Engineer: The target is a C40 family peptidase from Streptomycetaceae: MAVSWALKQRGGRYRLGGDCTDALGENPAHWCDCSSLMQQAYRTAGVSIPRTTYDQADTGTRIGIDRPEPGDLVFNPGSAGSDARPGHVGMYIGHGLIIEAPRSGLTTRLVTYDSWRDSTSHLTRITEVRRVVDR

The starting design is an 86-residue minibinder: QELEEKQKKTFDKINELFDRLLRMLFEGDKSSGEAKEVYIEALKIIEASIEFMKKNGFNSPSFEEELYHDMQLIKYMYSALKKASQ

Predicted starting complex, target first:
């Protein structure tokens, strides 16, 4: 449910602070940022998670970075965070892929899990994986 | 305005093609014929968009970055589908 909803938001424009309630519409206040995409995806599954990336990084169960499952939240520092306080988040959707709302000027998109996990840039390197709900 | 409309149309079409590749990937379909057609079509659209910007003198680093990203992603998904069909 959360994964399939997030996938339907591909192509949506990015707005820092956008609430992601109309990601593909014309009102920028309702576009997604990295964490509101996660929040709205889980809301469609009846699950409430925090609004900010920083608080989402403490949500649920910590998962080893070699064992993501669809729905898991994947974190990196991004330009606004650090290893200890990651500022960017995406969702693992299976098959080695992450969906993310990356930044202003780009649209919601897929990236490979290995492009984050194996990155030499500390800004992109995975700091944490979180499972919001137990299976 | 003209660049924005071209950008939207381009990514709408690319996303449609991604949807087809994603369905093939998640369903475990071993048919590579449709995957190859989608891959070729996606690359044609990306190449045409780059030529459009060059021909019209547009310099949009964000549009170019997204096109390059989509090209790498298309190659990844096609490679994964080819591997699964072996």
């Amino acid at each position: 449910m959360a994964v399939s909803w997030a996938l339907k938001q591909r192509g949506g424009r990015y707005r820092l602070g956008g609430d992601c309630t109309d990601a593909l519409g014309e009102n920028p206040a309702h576009w997604c940022d990295c964490s509101s995409l996660m929040q709205q995806a889980y809301r469609t599954a009846g699950v409430s998670i925090p609004r900010t990336t920083y608080d989402q990084a403490d949500t649920g169960t910590r998962i080893g970075i070699d064992r993501p499952e669809p729905g898991d939240l994947v974190f990196n520092p991004g330009s606004a965070g650090s290893d200890a306080r990651p500022g960017h988040v995406g969702m693992y959707i299976g098959h080695g892929l992450i969906i993310e709302a990356p930044r202003s000027g780009l649209t919601t998109r897929l990236v490979t899990y290995d492009s984050w996990r194996d990155s030499t840039s500390h800004l992109t390197r995975i700091t944490e994986v979180r499972r919001v709900v137990d299976r | 305005q003209e660049l924005e409309e071209k950008q939207k149309k381009t990514f709408d079409k690319i996303n449609e093609l991604f949807d087809r590749l994603l369905r093939m990937l998640f369903e475990g379909d071993k048919s590579s014929g449709e995957a190859k057609e989608v891959y070729i079509e996606a690359l044609k659209i990306i190449e045409a968009s780059i030529e459009f910007m060059k021909k019209n003198g547009f310099n949009s680093p964000s549009f170019e970055e997204e096109l390059y990203h989509d090209m790498q992603l298309i190659k990844y998904m096609y490679s994964a589908l080819k591997k699964a069909s072996q």

How does it sit?

Analyst: All structures and binding changes here are computational predictions, not observations. On binder helix 1, N15 and D19 engage the target's R10, while L22, L25 and F26 cover its I93, H95 and L110. On helix 3, E65 pairs with target R103, and E66, H69, L73 and Y76 follow the target from L106 to T112, with Y76 also reaching its H95 and L97.

Engineer: Label D19G+H69N+Y76H as gain, loss or neutral for binding.

Analyst: Neutral, as predicted. G19 gives up the salt bridge to target R10, but N69 and H76 preserve hydrogen bonds to the target backbone at L110 and H95, perhaps limiting the cost. The starting design remains the template, the best so far, on which each mutant is built.

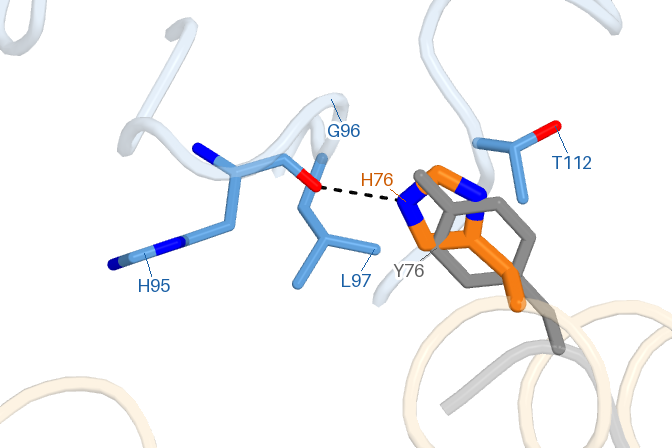
Y76H beside target H95, G96, L97 and T112, with the old side chain gray, the new orange and target residues blue. These views use one predicted model apiece and draw its polar contacts as dashes; the description keeps to bonds found in a majority of the models.

Engineer: Rate K55S as positive, negative or null for affinity.

Analyst: Null, the model suggests. Neither side chain at this helix 2 position keeps contact with the target, and the template stands.

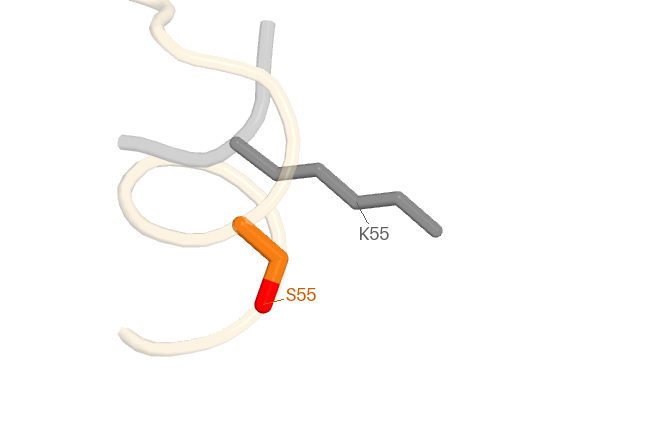
K55S, with no target residue near enough to draw.

Engineer: What would you expect S62D to do to binding strength?

Analyst: I would expect it to strengthen binding. Serine only grazes the target's G105 and L106, whereas aspartate rests against G105 and forms a salt bridge with R103 in the same loop. Binder E65 also gains a bridge to target R109. Acids appear to suit this arginine-bearing patch, and D62 joins the template.

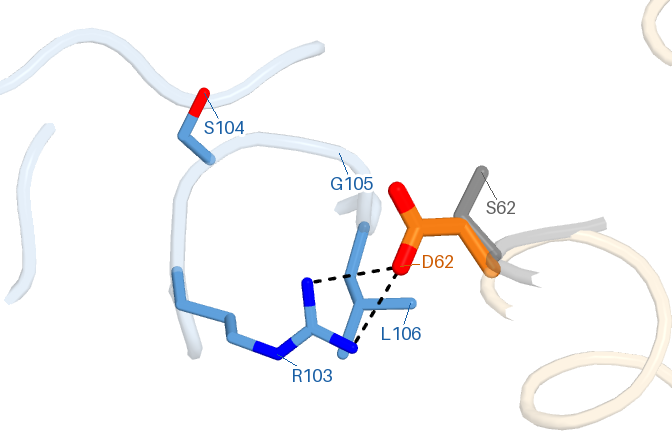
S62D beside target R103, S104, G105 and L106.

Engineer: Should E16A+A80R be avoided?

Analyst: No, it boosts predicted binding, and both replacements are kept. Position 16 stays off the interface. On helix 3, R80 reaches target H95 as alanine does not, lying against it and hydrogen-bonding to its backbone. That may help, though neither replacement is tested alone.

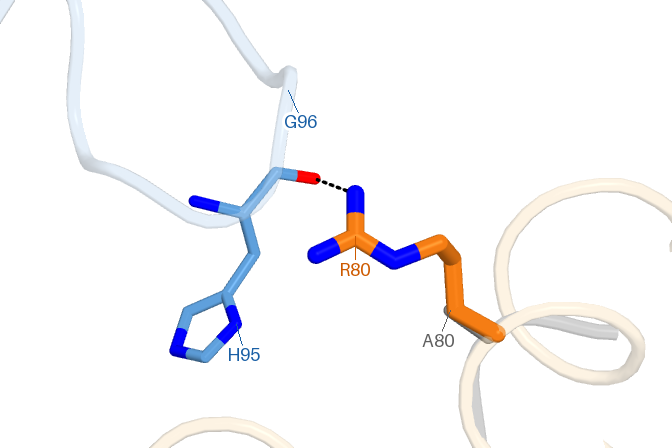
A80R beside target H95 and G96.

Engineer: Does L25I+F26L disrupt association with the target?

Analyst: No, modelled association is about the same, so the template stays. I25 still touches target H95 but loses a backbone hydrogen bond, and L26 gives up most of phenylalanine's packing against target I93 and H95. The contacts don't explain this tolerance.

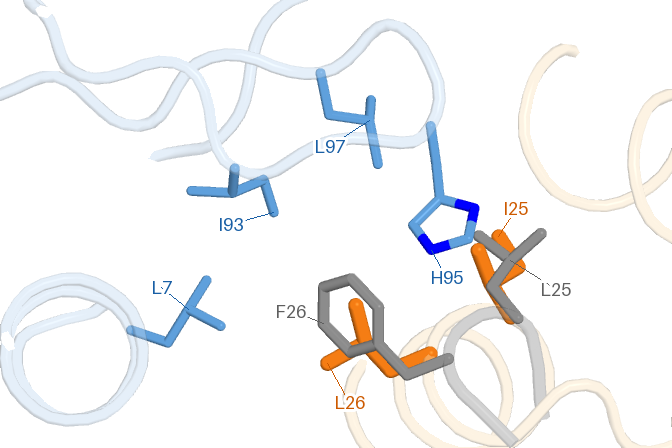
F26L and L25I beside target L7, I93, H95 and L97.

Engineer: Describe the change in predicted affinity from D19A+L22E.

Analyst: Predicted affinity falls, and the mutant is dropped. The salt bridge to target R10 moves from position 19 to 22. That puts a carboxylate against the target's nonpolar L110, plausibly a poor exchange for leucine.

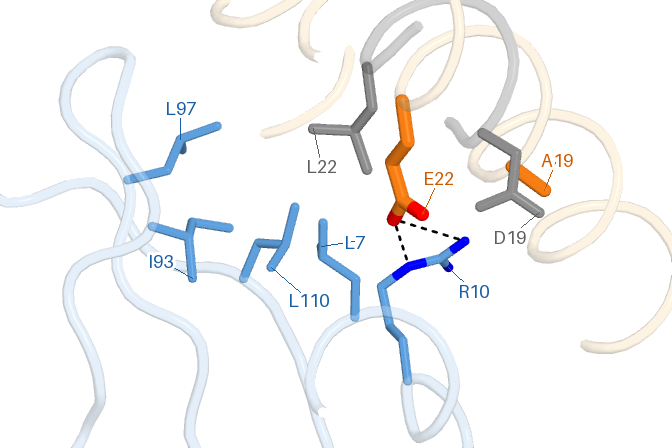
L22E and D19A beside target L7, R10, I93, L97 and L110.

Engineer: Is N15L+E66M+H69N a gain, a loss or neutral?

Analyst: A predicted gain, and all three enter the template. L15 lies against target R10, which the template's asparagine only brushes. M66 stays on target L106 while giving up hydrogen bonds to T107, and N69 keeps the bond to the target's L110 backbone. Nonpolar contact may suit positions 15 and 66, but the credit cannot be divided.

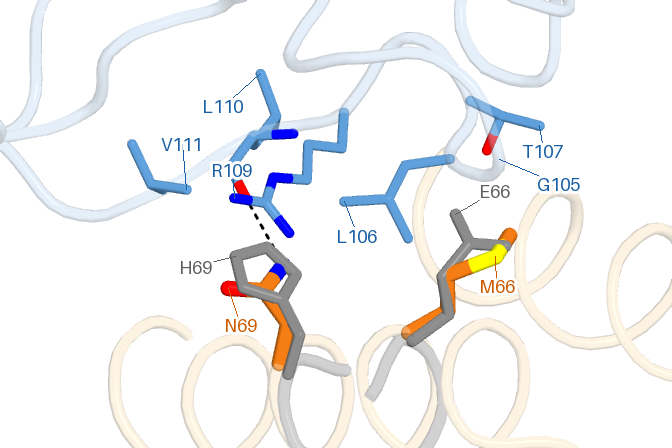
H69N and E66M beside target L106, T107, R109 and L110.

Engineer: Rate the effect of F18Y+F26L+L73M on affinity.

Analyst: Null in the prediction, so none is kept. Y18 gains packing against target R10 and L110, and M73 extends to target V111 and T112. Meanwhile L26 loses the target's L7 and I93, so gains and losses may cancel.

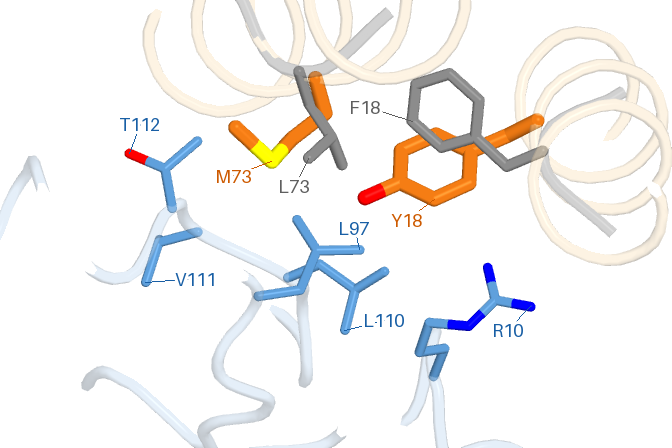
L73M and F18Y beside target R10, L97, L110, V111 and T112.

Engineer: What should L25F+F26Y do to binding, if anything?

Analyst: It is expected to weaken it, and the template stands. F25 adds target L97 but loses a backbone hydrogen bond to target H95. Y26 bonds to the target backbone at I93 and G94 while leaving its L7. The extra bulk or hydroxyl may fit poorly, though the contacts give no clear cause.

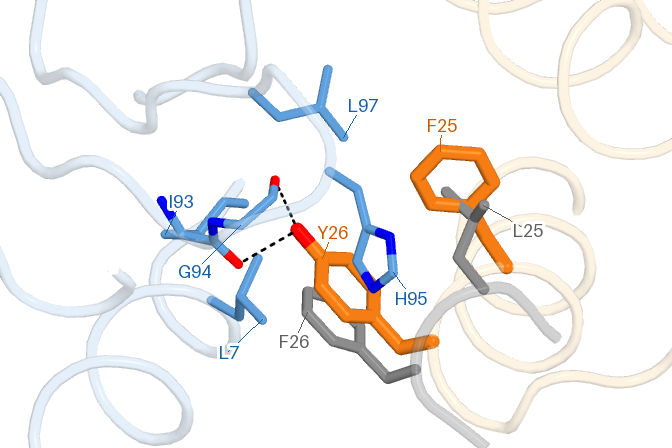
F26Y and L25F beside target L7, I93, G94, H95 and L97.

Engineer: Is L22N+E65R one to avoid?

Analyst: Yes, predicted binding drops sharply, and the model cannot place this mutant reliably. In the template, L22 covers target R10 and L110, and E65 pairs with target R103 and R109. Lost nonpolar packing and a reversed charge could both contribute.

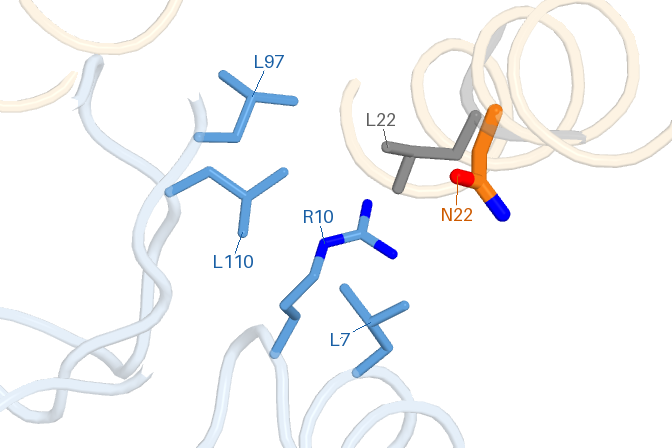
L22N laid onto the template's pose, beside target L7, R10, L97 and L110.

Engineer: Does L22I+D62L+R80V disrupt association?

Analyst: No, computed association hardly changes, and the template stays. L62 trades the bridge to target R103 for packing against its L106, and V80 nearly lets go of target H95. I22 keeps leucine's contacts and adds target L7, which may compensate.

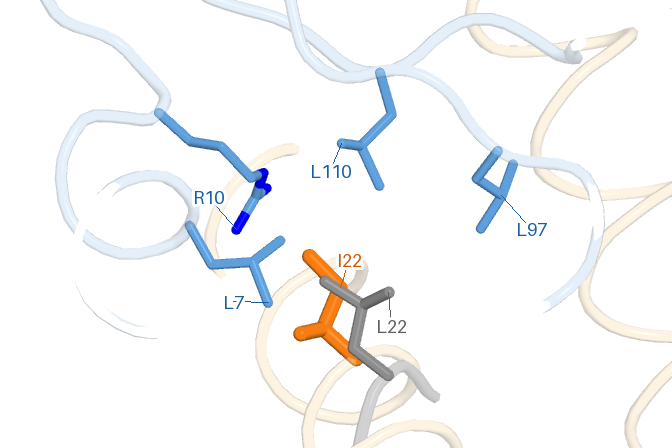
L22I beside target L7, R10, L97 and L110.

Engineer: How does predicted affinity respond to D62V+R80M?

Analyst: It falls, so neither is kept. Both side chains still touch the target, but the salt bridge to its R103 and the hydrogen bond to its H95 backbone disappear. The previous mutant tolerates those same losses, so its I22 or its different side chains at 62 and 80 may matter.

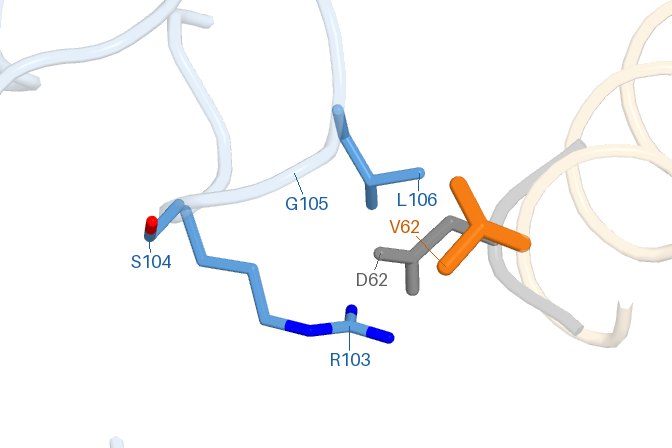
D62V beside target R103, S104, G105 and L106.

Engineer: Label L25K+F26S as gain, loss or neutral.

Analyst: A large predicted loss, and it is discarded. No dependable bound structure emerges. The template's L25 and F26 together cover target L7, I93 and H95, and a charged lysine with a small polar serine presumably cannot replace that hydrophobic cover.

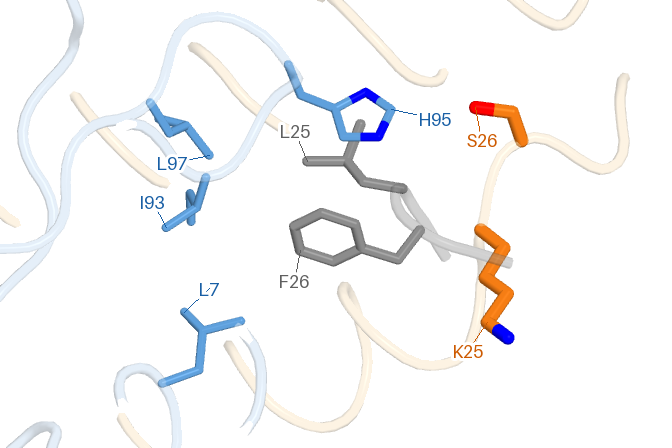
F26S and L25K laid onto the template's pose, beside target L7, I93, H95 and L97.

Engineer: Is L15Y+E65M positive, negative or null for affinity?

Analyst: Negative, by the prediction, so the template holds. Y15 meets target R10 as leucine does. M65 keeps target L106 but loses the bridges to its R103 and R109, while binder L22 and F26 slip off target R10 and L7 respectively. Either replacement could be responsible.

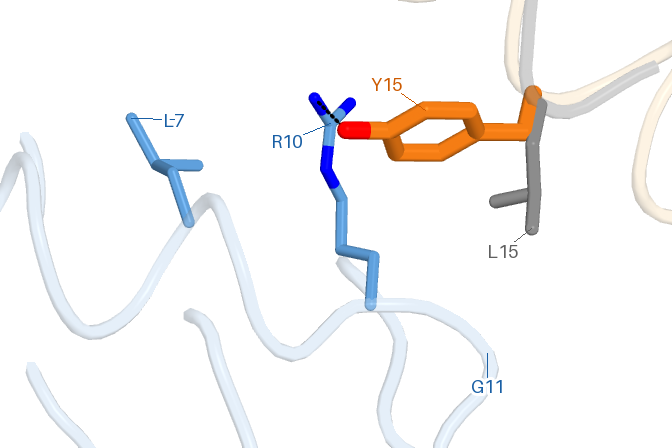
L15Y beside target L7, R10 and G11.

Engineer: What do you expect from E65R alone?

Analyst: Much weaker predicted binding, so E65 stays. A glutamate paired with target R103 and R109 becomes a positive charge close to that same R103. Repulsion is the likely cause, and could be enough to account for L22N+E65R too.

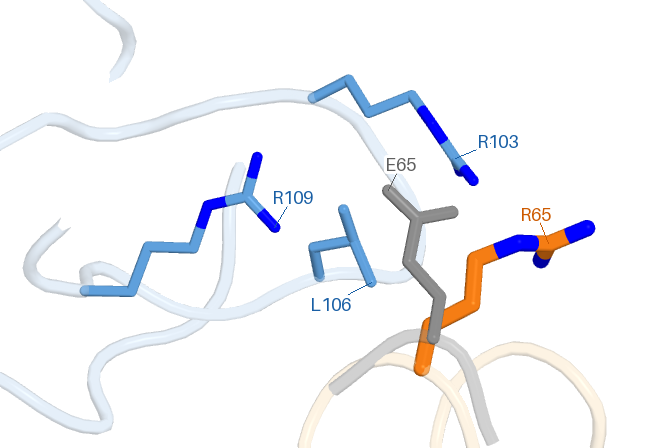
E65R beside target R103, L106 and R109.

Engineer: Should E65A+Y76H be avoided?

Analyst: Not necessarily; it is predicted to be neutral, though it is not adopted. H76 reproduces tyrosine's hydrogen bond to the target's H95 backbone and its packing against target G96, L97 and T112. A65 loses both salt bridges, suggesting that avoiding positive charge there matters more than keeping the acid.

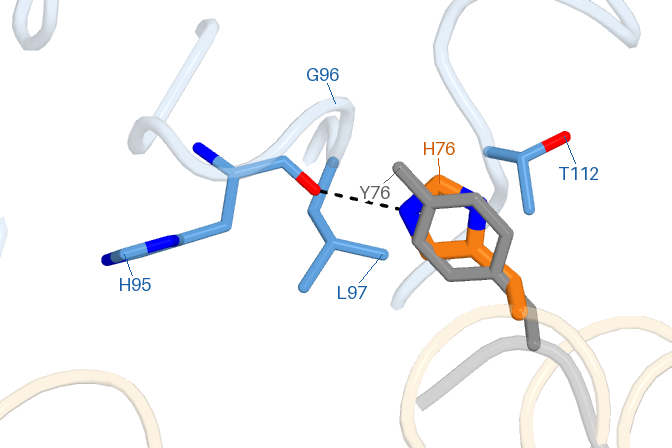
Y76H beside target H95, G96, L97 and T112.

Engineer: Does L15M+L22P+M66R disrupt association?

Analyst: Yes, severely in the model, which finds no trustworthy placement, so the template stays. The original residues pack against target R10, L110 and L106. Proline may distort helix 1, and R66 brings positive charge toward the target's arginines, but these effects cannot be separated.

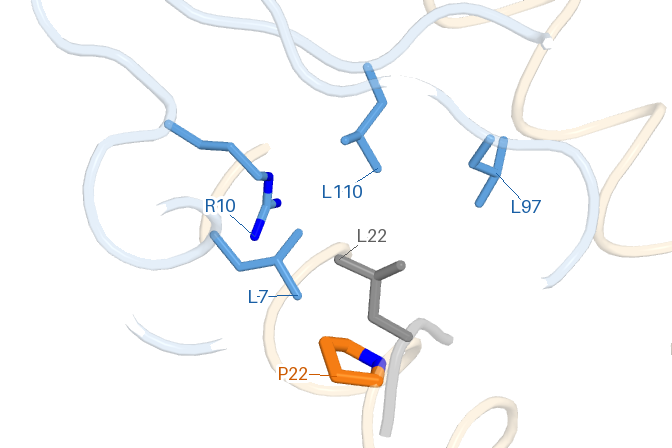
L22P laid onto the template's pose, beside target L7, R10, L97 and L110.

Engineer: Describe what E2S+L73I does to predicted affinity.

Analyst: It rises, and both are carried forward. Position 2, in a loop, makes no lasting target contact. Where L73 meets only target L110, I73 also reaches its L97 and V111. Binder F18 settles against target R10 and L110, although R80 loses its hydrogen bond. Isoleucine's branching may fit these nonpolar strand residues better, but it is not tested alone.

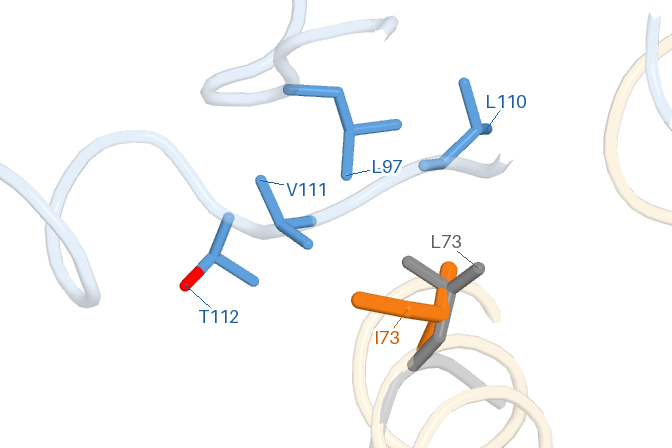
L73I beside target L97, L110, V111 and T112.

Engineer: Is Q7K+K30F a gain, a loss or neutral?

Analyst: Neutral for predicted binding, and neither is adopted. Position 7 in helix 1 and position 30 in a loop have no persistent target contact before or after.

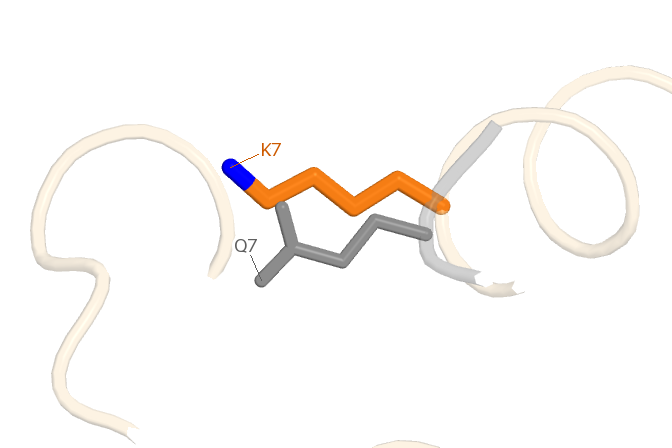
Q7K, with no target residue near enough to draw.

Engineer: Which design is best overall?

Analyst: The one carrying E2S+N15L+E16A+S62D+E66M+H69N+L73I+A80R, predicted to bind far better than the start, with a confidently modelled interface: QSLEEKQKKTFDKILALFDRLLRMLFEGDKSSGEAKEVYIEALKIIEASIEFMKKNGFNSPDFEEMLYNDMQIIKYMYSRLKKASQ

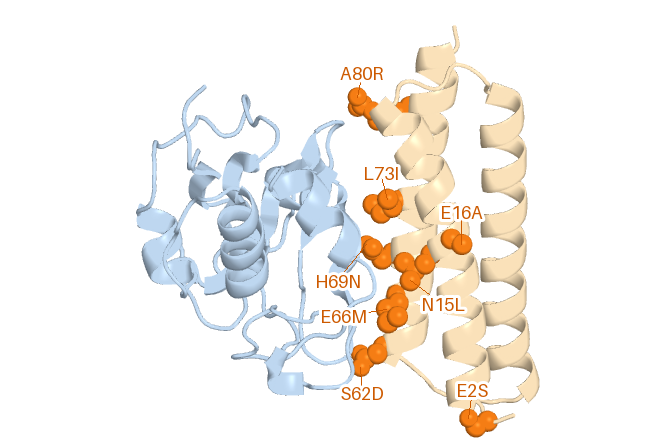
The final complex, with the target pale blue, the binder pale orange and side chains that differ from the start as orange spheres.

Engineer: What does this target want from a binder?

Analyst: The predictions favor a hydrophobic center, with binder F18, L22 and I73 around target L110, L25 and F26 over the target's I93 and H95 patch, and M66 on its L106. Acids flank that center: D19 faces target R10, and D62 and E65 face the R103 and R109 patch. Only D62 is shown to help on its own, and each acid is absent from some neutral mutant. Positions 69 and 76 suit side chains that hydrogen-bond to the target backbone, such as asparagine at 69, tyrosine at 76 or histidine at either, while R80 rests against target H95.

The clearest thing to avoid is arginine at 65. With less certainty, because the replacements come in combination, the predictions also disfavor charge or proline at 22, arginine at 66, and either a polar pair or a bulkier aromatic pair at 25 and 26.